Biochemist: This site offers helix surfaces to cover and a strand whose backbone can take hydrogen bonds. How does a nanobody satisfy both? The target is UPF0215 protein NTE_01410 from the TACK group.

Target sequence: MRVFAIAESFRKAAKSSVLAGVVMRRDLVIDGMAFGRATVGGDDATGAIVSMYASLGRDDVNCILLDGLVISMYNIIDGEQVMQGTGLPVIAITFEDSKGLEGAIRHHFQQGWEEKVEKYRRLGVRERVTLKTGKALYTRCWGITQKRATAVLNAFTLQGALPEPIKVAKISARSALSL

Starting nanobody: EVQLVESGGGLVQAGGSLRLFCAASGFPLRNFVMAWLRQAPGKRREWVADIYTPRYAKYADSVKDRFTISRDNAKNTVSLQMNSLKPEDTAIYFCARKGDVIVVQGGRITVNEDYWGQGTQVTVSS

Predicted starting complex, target first:
Amino acid sequence: MRVFAIAESFRKAAKSSVLAGVVMRRDLVIDGMAFGRATVGGDDATGAIVSMYASLGRDDVNCILLDGLVISMYNIIDGEQVMQGTGLPVIAITFEDSKGLEGAIRHHFQQGWEEKVEKYRRLGVRERVTLKTGKALYTRCWGITQKRATAVLNAFTLQGALPEPIKVAKISARSALSL
Amino acid sequence: EVQLVESGGGLVQAGGSLRLFCAASGFPLRNFVMAWLRQAPGKRREWVADIYTPRYAKYADSVKDRFTISRDNAKNTVSLQMNSLKPEDTAIYFCARKGDVIVVQGGRITVNEDYWGQGTQVTVSS
Repeated sequence: MRVFAIAESFRKAAKSSVLAGVVMRRDLVIDGMAFGRATVGGDDATGAIVSMYASLGRDDVNCILLDGLVISMYNIIDGEQVMQGTGLPVIAITFEDSKGLEGAIRHHFQQGWEEKVEKYRRLGVRERVTLKTGKALYTRCWGITQKRATAVLNAFTLQGALPEPIKVAKISARSALSL
Repeated sequence: EVQLVESGGGLVQAGGSLRLFCAASGFPLRNFVMAWLRQAPGKRREWVADIYTPRYAKYADSVKDRFTISRDNAKNTVSLQMNSLKPEDTAIYFCARKGDVIVVQGGRITVNEDYWGQGTQVTVSS
């Protein structure tokens, strides 16, 4: 079993963000990485993630893990489109629930906000999950049951609520910004 | 050697259809985002469509619902089906390979670079 985990890092004043992706085996061995970019405030994050996966040229990845779905100043990752474009189940995690971002999206964009609000609404509701570590996180899933998604998260989480492949992806994305 | 060769352009009446083809060689198509762009006389080059995988594509608003991009990774080809053509669609159409991902695996680093074909002329008469 292998997962492809993607996380993002950006500076608010920058034009683009860095996406880092990590291929990790269930025994926590890393055997691939990919780096991509998304536009801060843009609409290209879904395509960037699909492109990063396709660029690996692999057929041995079983699941995609996402570090959140609203990144890079309201660049919204469409989990269903990631699933359809990659042919893989998708698990997105966050560490807090949200009151909703519709107002913030309308305020941030002078035009095109209607389409972003619709994309945001399609992400659906979060489900709270308590991991074997005793810590909780929130999930959204496509192409996988909540029970199986929880098993994947537990398999890749050594402590706390932060799965190892997401941790490595976050560190990698943040480090790439400093180069 | 990376090559992108467009074909299928020509003259067509408004309301008609045309299918463009892009033959790719020198790289495994499946690992790349492919695109169509166009340039009308006296205008800037305009993005038309991207295709990420056989199941995921994006389109410019001006061609949405009229054009369909597709790919055949086994044959290393990309195509653009253009329906309900308008005089405004008259342009040179370019196939492109987008370079926007770095891959590190198997002890190798692969850096993708942008490449463009020579283009094929599409002329839509009224």

Structural biologist: All structures and binding outcomes here are computed, not measured. Numbering is sequential along each chain, with no antibody scheme. Initially, the binder's CDR1 and CDR2 loops rest on the helices, while CDR3 pairs with the backbone of target Met33 and Phe35.

Biochemist: Would Y52D with R55S compromise the binder's hold?

Structural biologist: Yes, severely, in the prediction. Binder Tyr52 lies against target Gly47 and Val50, whereas binder Arg55 only grazes the surface. A carboxylate on that nonpolar patch is the likelier problem, but the candidate has no reliable pose to inspect.

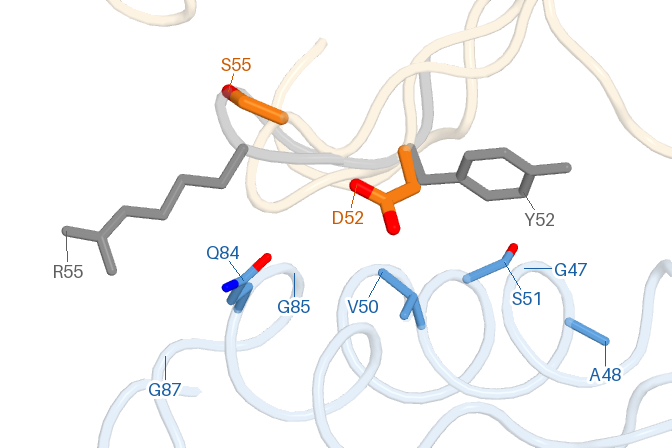
Y52D and R55S overlaid on the earlier pose near target Gly47, Val50 and Gln84, with old side chains gray, new ones orange and target residues blue. These views use one predicted model apiece and draw its polar contacts as dashes; the discussion ignores those that don't recur across predictions.

Biochemist: Is T53N with T110R an improvement?

Structural biologist: Yes, a predicted improvement, and it becomes the incumbent. Binder Thr53 hydrogen-bonds to the backbone of target Gly85; Asn53 reaches that of Gln84 too. Binder Arg110 bonds to the backbone of target Ser55, where threonine has no lasting contact. Binder Tyr56 also gains a hydrogen bond to target Gln81, and binder Asp100 a salt bridge to target Arg37. Either replacement could be responsible.

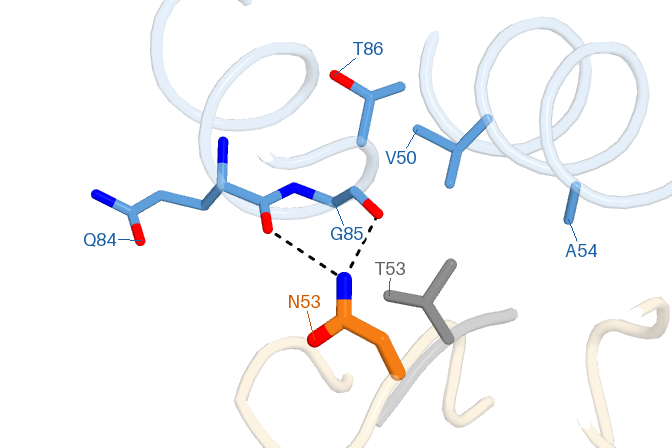
T53N beside target Gln84 and Gly85.

Biochemist: Any binding benefit from D100S?

Structural biologist: None; it's a predicted liability. Binder Asp100 rests against target Arg37 and pairs with its charge. Neutral serine only brushes target Phe35 and Gly36, so losing that pairing may explain the decline.

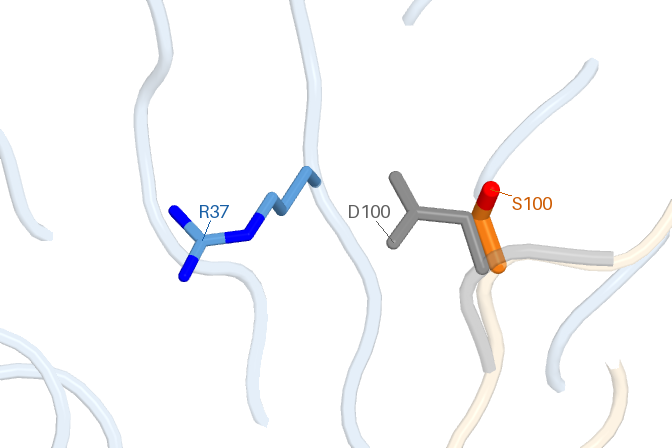
D100S beside target Arg37.

Biochemist: True or false: V104I with G106R binds less tightly than the incumbent.

Structural biologist: False; it is predicted to bind more tightly, and both replacements stay. Binder Ile104 keeps the backbone bond to target Met33, and its larger side chain reaches Phe35. Binder Arg106, replacing a glycine without steady contacts, sits near the like-charged target Arg58. The added packing seems the likelier benefit, though it isn't isolated.

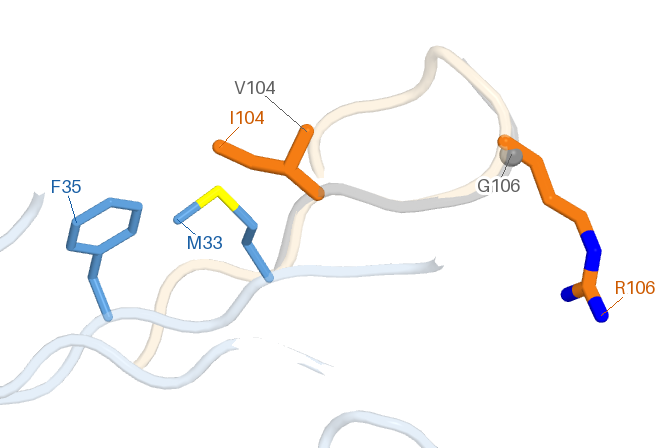
V104I and G106R with target Met33 and Phe35.

Biochemist: Could R30L with V103Y boost binding?

Structural biologist: No, predicted binding drops sharply, and no dependable pose emerges. Binder Arg30 only skims target Gly57, but binder Val103 nestles against target Ser55 and Leu56. Tyrosine may be too bulky there, although R30L could contribute.

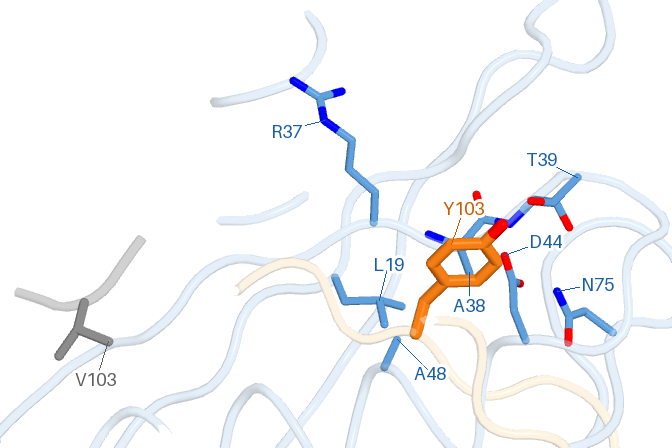
V103Y overlaid on the earlier pose, with target Leu19, Arg37 and Asp44.

Biochemist: Describe the change in predicted affinity from K58V.

Structural biologist: It rises, making this the incumbent. Binder Lys58 hydrogen-bonds to target Gln81 and lies against it; valine keeps only the packing. A compact, uncharged side chain may cost less to bury. The binder's Asp100 salt bridge disappears, so it seems dispensable in this setting.

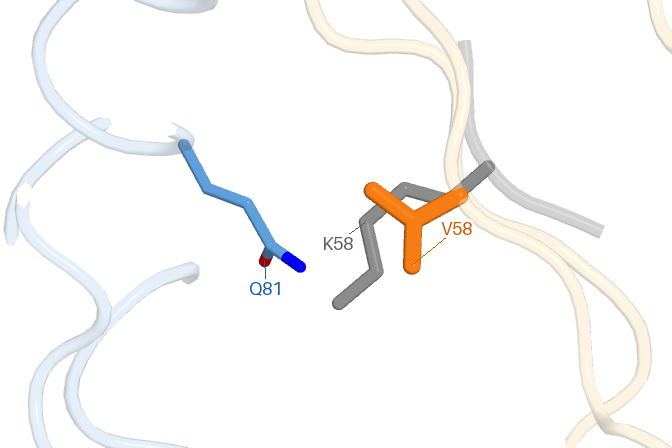
K58V beside target Gln81.

Biochemist: Would Y52R with N112D compromise the hold?

Structural biologist: Yes, the modelled hold weakens greatly. Binder Tyr52 covers target Gly47, Val50, Gln81 and Gly85; arginine instead bonds to target Thr39 in a shifted pose, and binder Val33 loses its packing. Binder residue 112 bonds to target Ser55 either way, which suggests that losing the ring matters more.

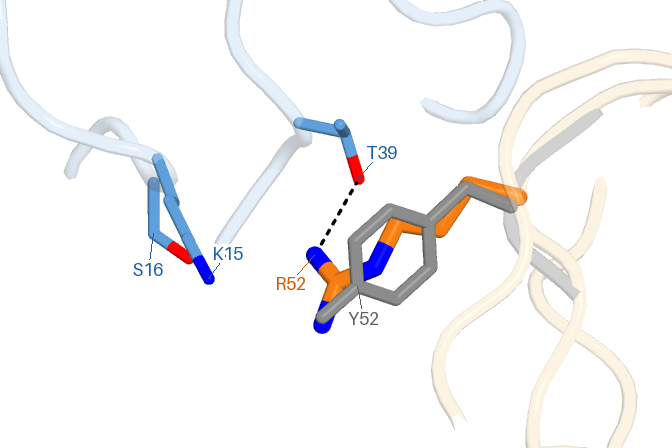
Y52R near target Lys15, Ser16 and Thr39, with the old binder overlaid on the new pose.

Biochemist: Is F32H an improvement over the incumbent?

Structural biologist: No, it's a predicted step backward. Binder Phe32 lightly touches target Ala54 and Ser55, and histidine only Ala54, while the binder's Asp100 salt bridge returns. These contacts don't explain the loss; perhaps phenylalanine supports the loop's shape.

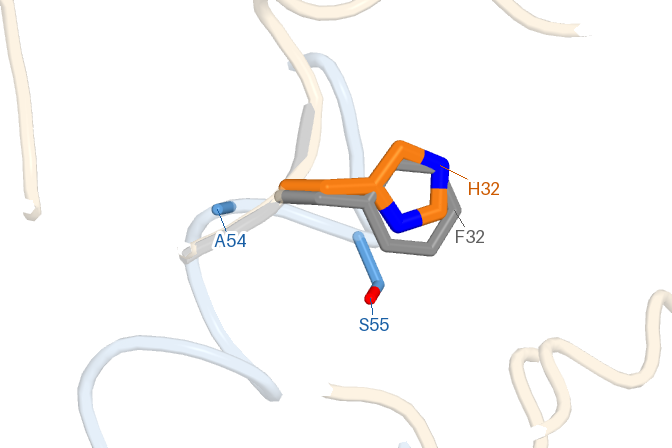
F32H beside target Ala54 and Ser55.

Biochemist: Any benefit from F32L with Y52G?

Structural biologist: None; the pair is a large predicted liability. Neither new residue keeps a steady target contact, and binder Val33 loses its grip on target Val50 and Ser51. Glycine removes a broad packing surface and may loosen CDR2, but the two effects aren't separated.

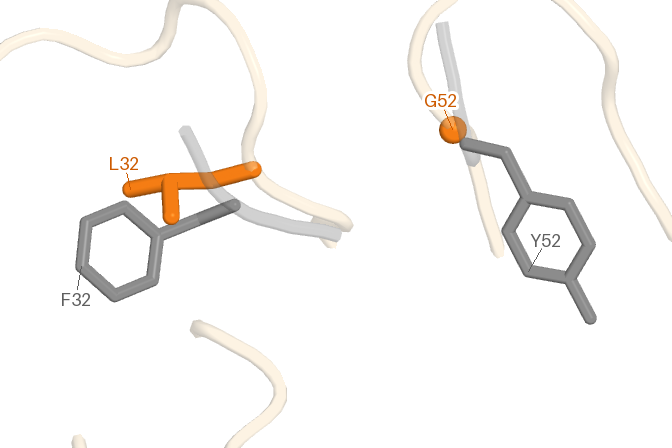
Y52G and F32L, with the old binder overlaid on the new pose and no target residue close enough to draw.

Biochemist: True or false: F32H with V58I binds less tightly than the incumbent.

Structural biologist: True, far less tightly by prediction. Binder His32 again just grazes target Ala54, and binder Ile58 loses valine's close fit against target Gln81. Since F32H alone costs less, isoleucine seems to add harm, perhaps because its extra carbon fits poorly.

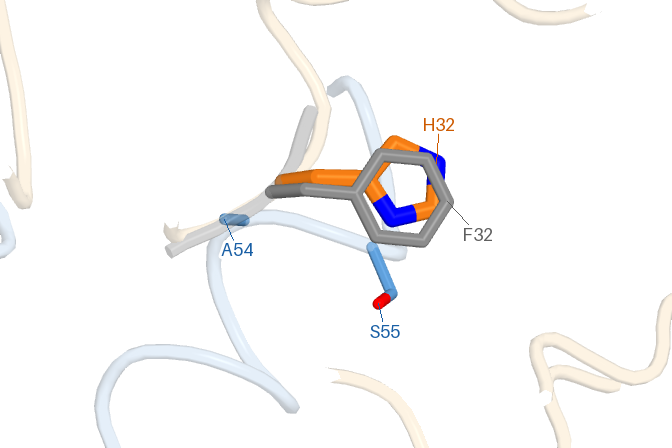
F32H with target Ala54 and Ser55.

Biochemist: Could N31D with Y52F strengthen binding?

Structural biologist: No, it is expected to weaken it greatly. Binder Asp31 loses asparagine's backbone bond to target Ser55. Binder Phe52 still covers target Gly47 and Val50, but trades Gln81 and Gly85 for Ser51. The new charge, the missing hydroxyl or both could be responsible.

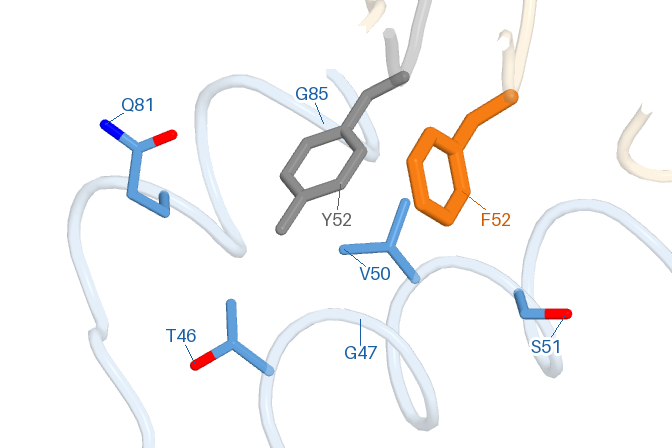
Y52F among target Gly47, Val50, Ser51, Gln81 and Gly85.

Biochemist: How does predicted affinity change with N53S and K98N?

Structural biologist: It falls steeply. Binder Ser53 seems too short for asparagine's bonds to the backbone of target Gln84 and Gly85, and neighboring packing thins. Binder Asn98 loses only lysine's faint contact with target Ser51, though it might also alter CDR3.

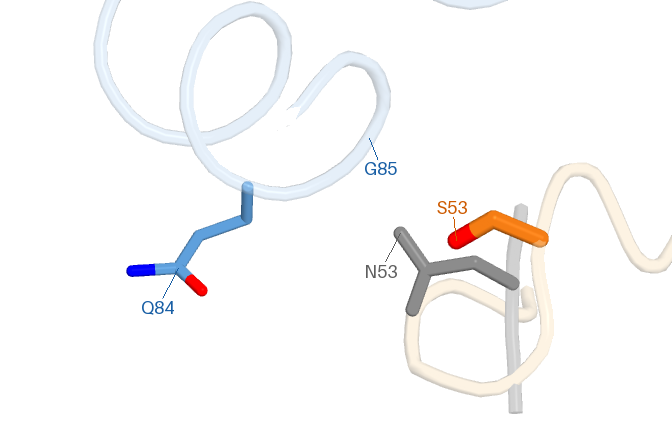
N53S beside target Gln84 and Gly85.

Biochemist: Would Y56L loosen the hold?

Structural biologist: Yes, the predicted loss is large. At binder position 56, leucine lies against target Gln81 and Gln84 just as tyrosine does, so the contacts leave this unexplained. A flat ring may fit those glutamines better than a branched chain.

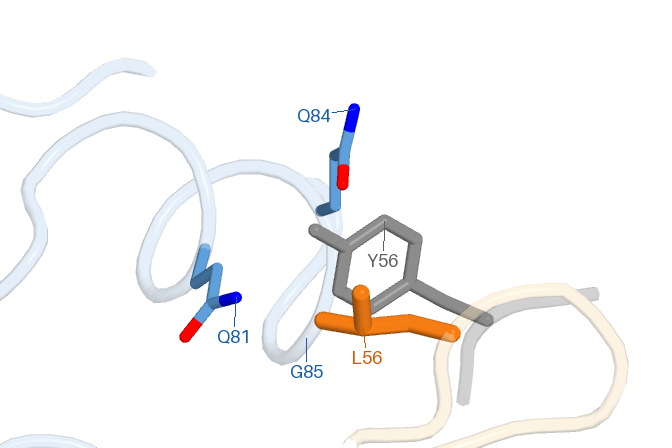
Y56L beside target Gln81, Gln84 and Gly85.

Biochemist: Is V58K with V103T an improvement?

Structural biologist: No, it's a major predicted setback, without a trustworthy pose. Binder Lys58 is compatible with a defined pose in an earlier incumbent, which differs from this candidate only at position 103. That implicates threonine, which is valine's size but would bring a hydroxyl to the contact with target Ser55 and Leu56.

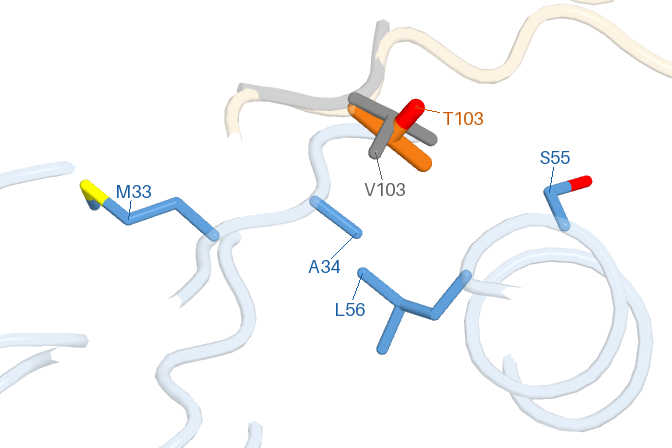
V103T with target Met33, Ala34, Ser55 and Leu56.

Biochemist: Any binding benefit from Y56F?

Structural biologist: No predicted benefit or harm to speak of, so the incumbent keeps tyrosine. Binder Phe56 preserves the packing against target Gln81 and Gln84. Set beside leucine, this suggests that the ring matters and the hydroxyl is optional.

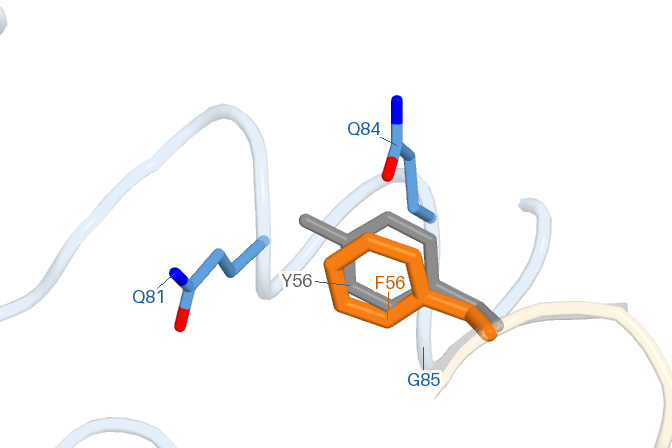
Y56F beside target Gln81, Gln84 and Gly85.

Biochemist: True or false: the I104T candidate binds less tightly.

Structural biologist: True; predicted binding is much weaker, with no credible pose. Binder Ile104 pairs with the backbone of target Met33 and leans on Phe35. Valine also supports that pairing, so threonine's polarity is the probable trouble.

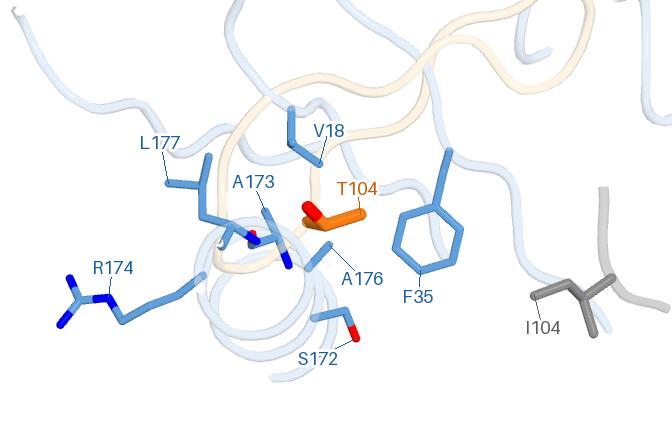
I104T overlaid on the earlier pose, with target Val18, Phe35 and Ala173.

Biochemist: Which design comes out best overall?

Structural biologist: The one carrying T53N, K58V, V104I, G106R and T110R. It is predicted to bind far better than the start, with a confidently modelled interface.

Its sequence: EVQLVESGGGLVQAGGSLRLFCAASGFPLRNFVMAWLRQAPGKRREWVADIYNPRYAVYADSVKDRFTISRDNAKNTVSLQMNSLKPEDTAIYFCARKGDVIVIQRGRIRVNEDYWGQGTQVTVSS

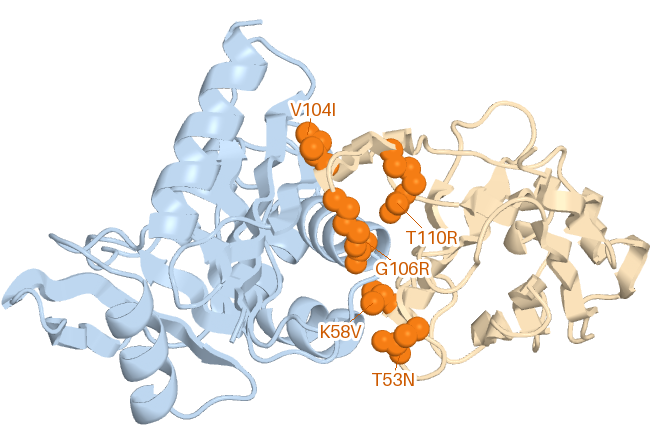
The final complex, with the target pale blue, the binder pale orange and side chains that differ from the start as orange spheres.

Biochemist: So what does this target want from a binder?

Structural biologist: The predictions favor a hydrophobic CDR3 strand, with binder Ile102 and Ile104 pairing with the backbone of target Phe35 and Met33, and compact binder Val101 and Val103 against the adjacent helix. In CDR2, they favor Tyr52 over target Gly47 and Val50, Asn53 bonding to the backbone of target Gln84 and Gly85, an aromatic ring at 56 and valine at 58. Binder Asn31, Arg110 and Asn112 supply hydrogen bonds to target Ser55, and binder Phe32 and Asp100 are worth keeping.

They argue against threonine at binder 103 or 104 and leucine at 56. Less certainly, because those replacements come in pairs, they also discourage extra bulk at 58 or 103, a shorter side chain at 53 and giving up Tyr52.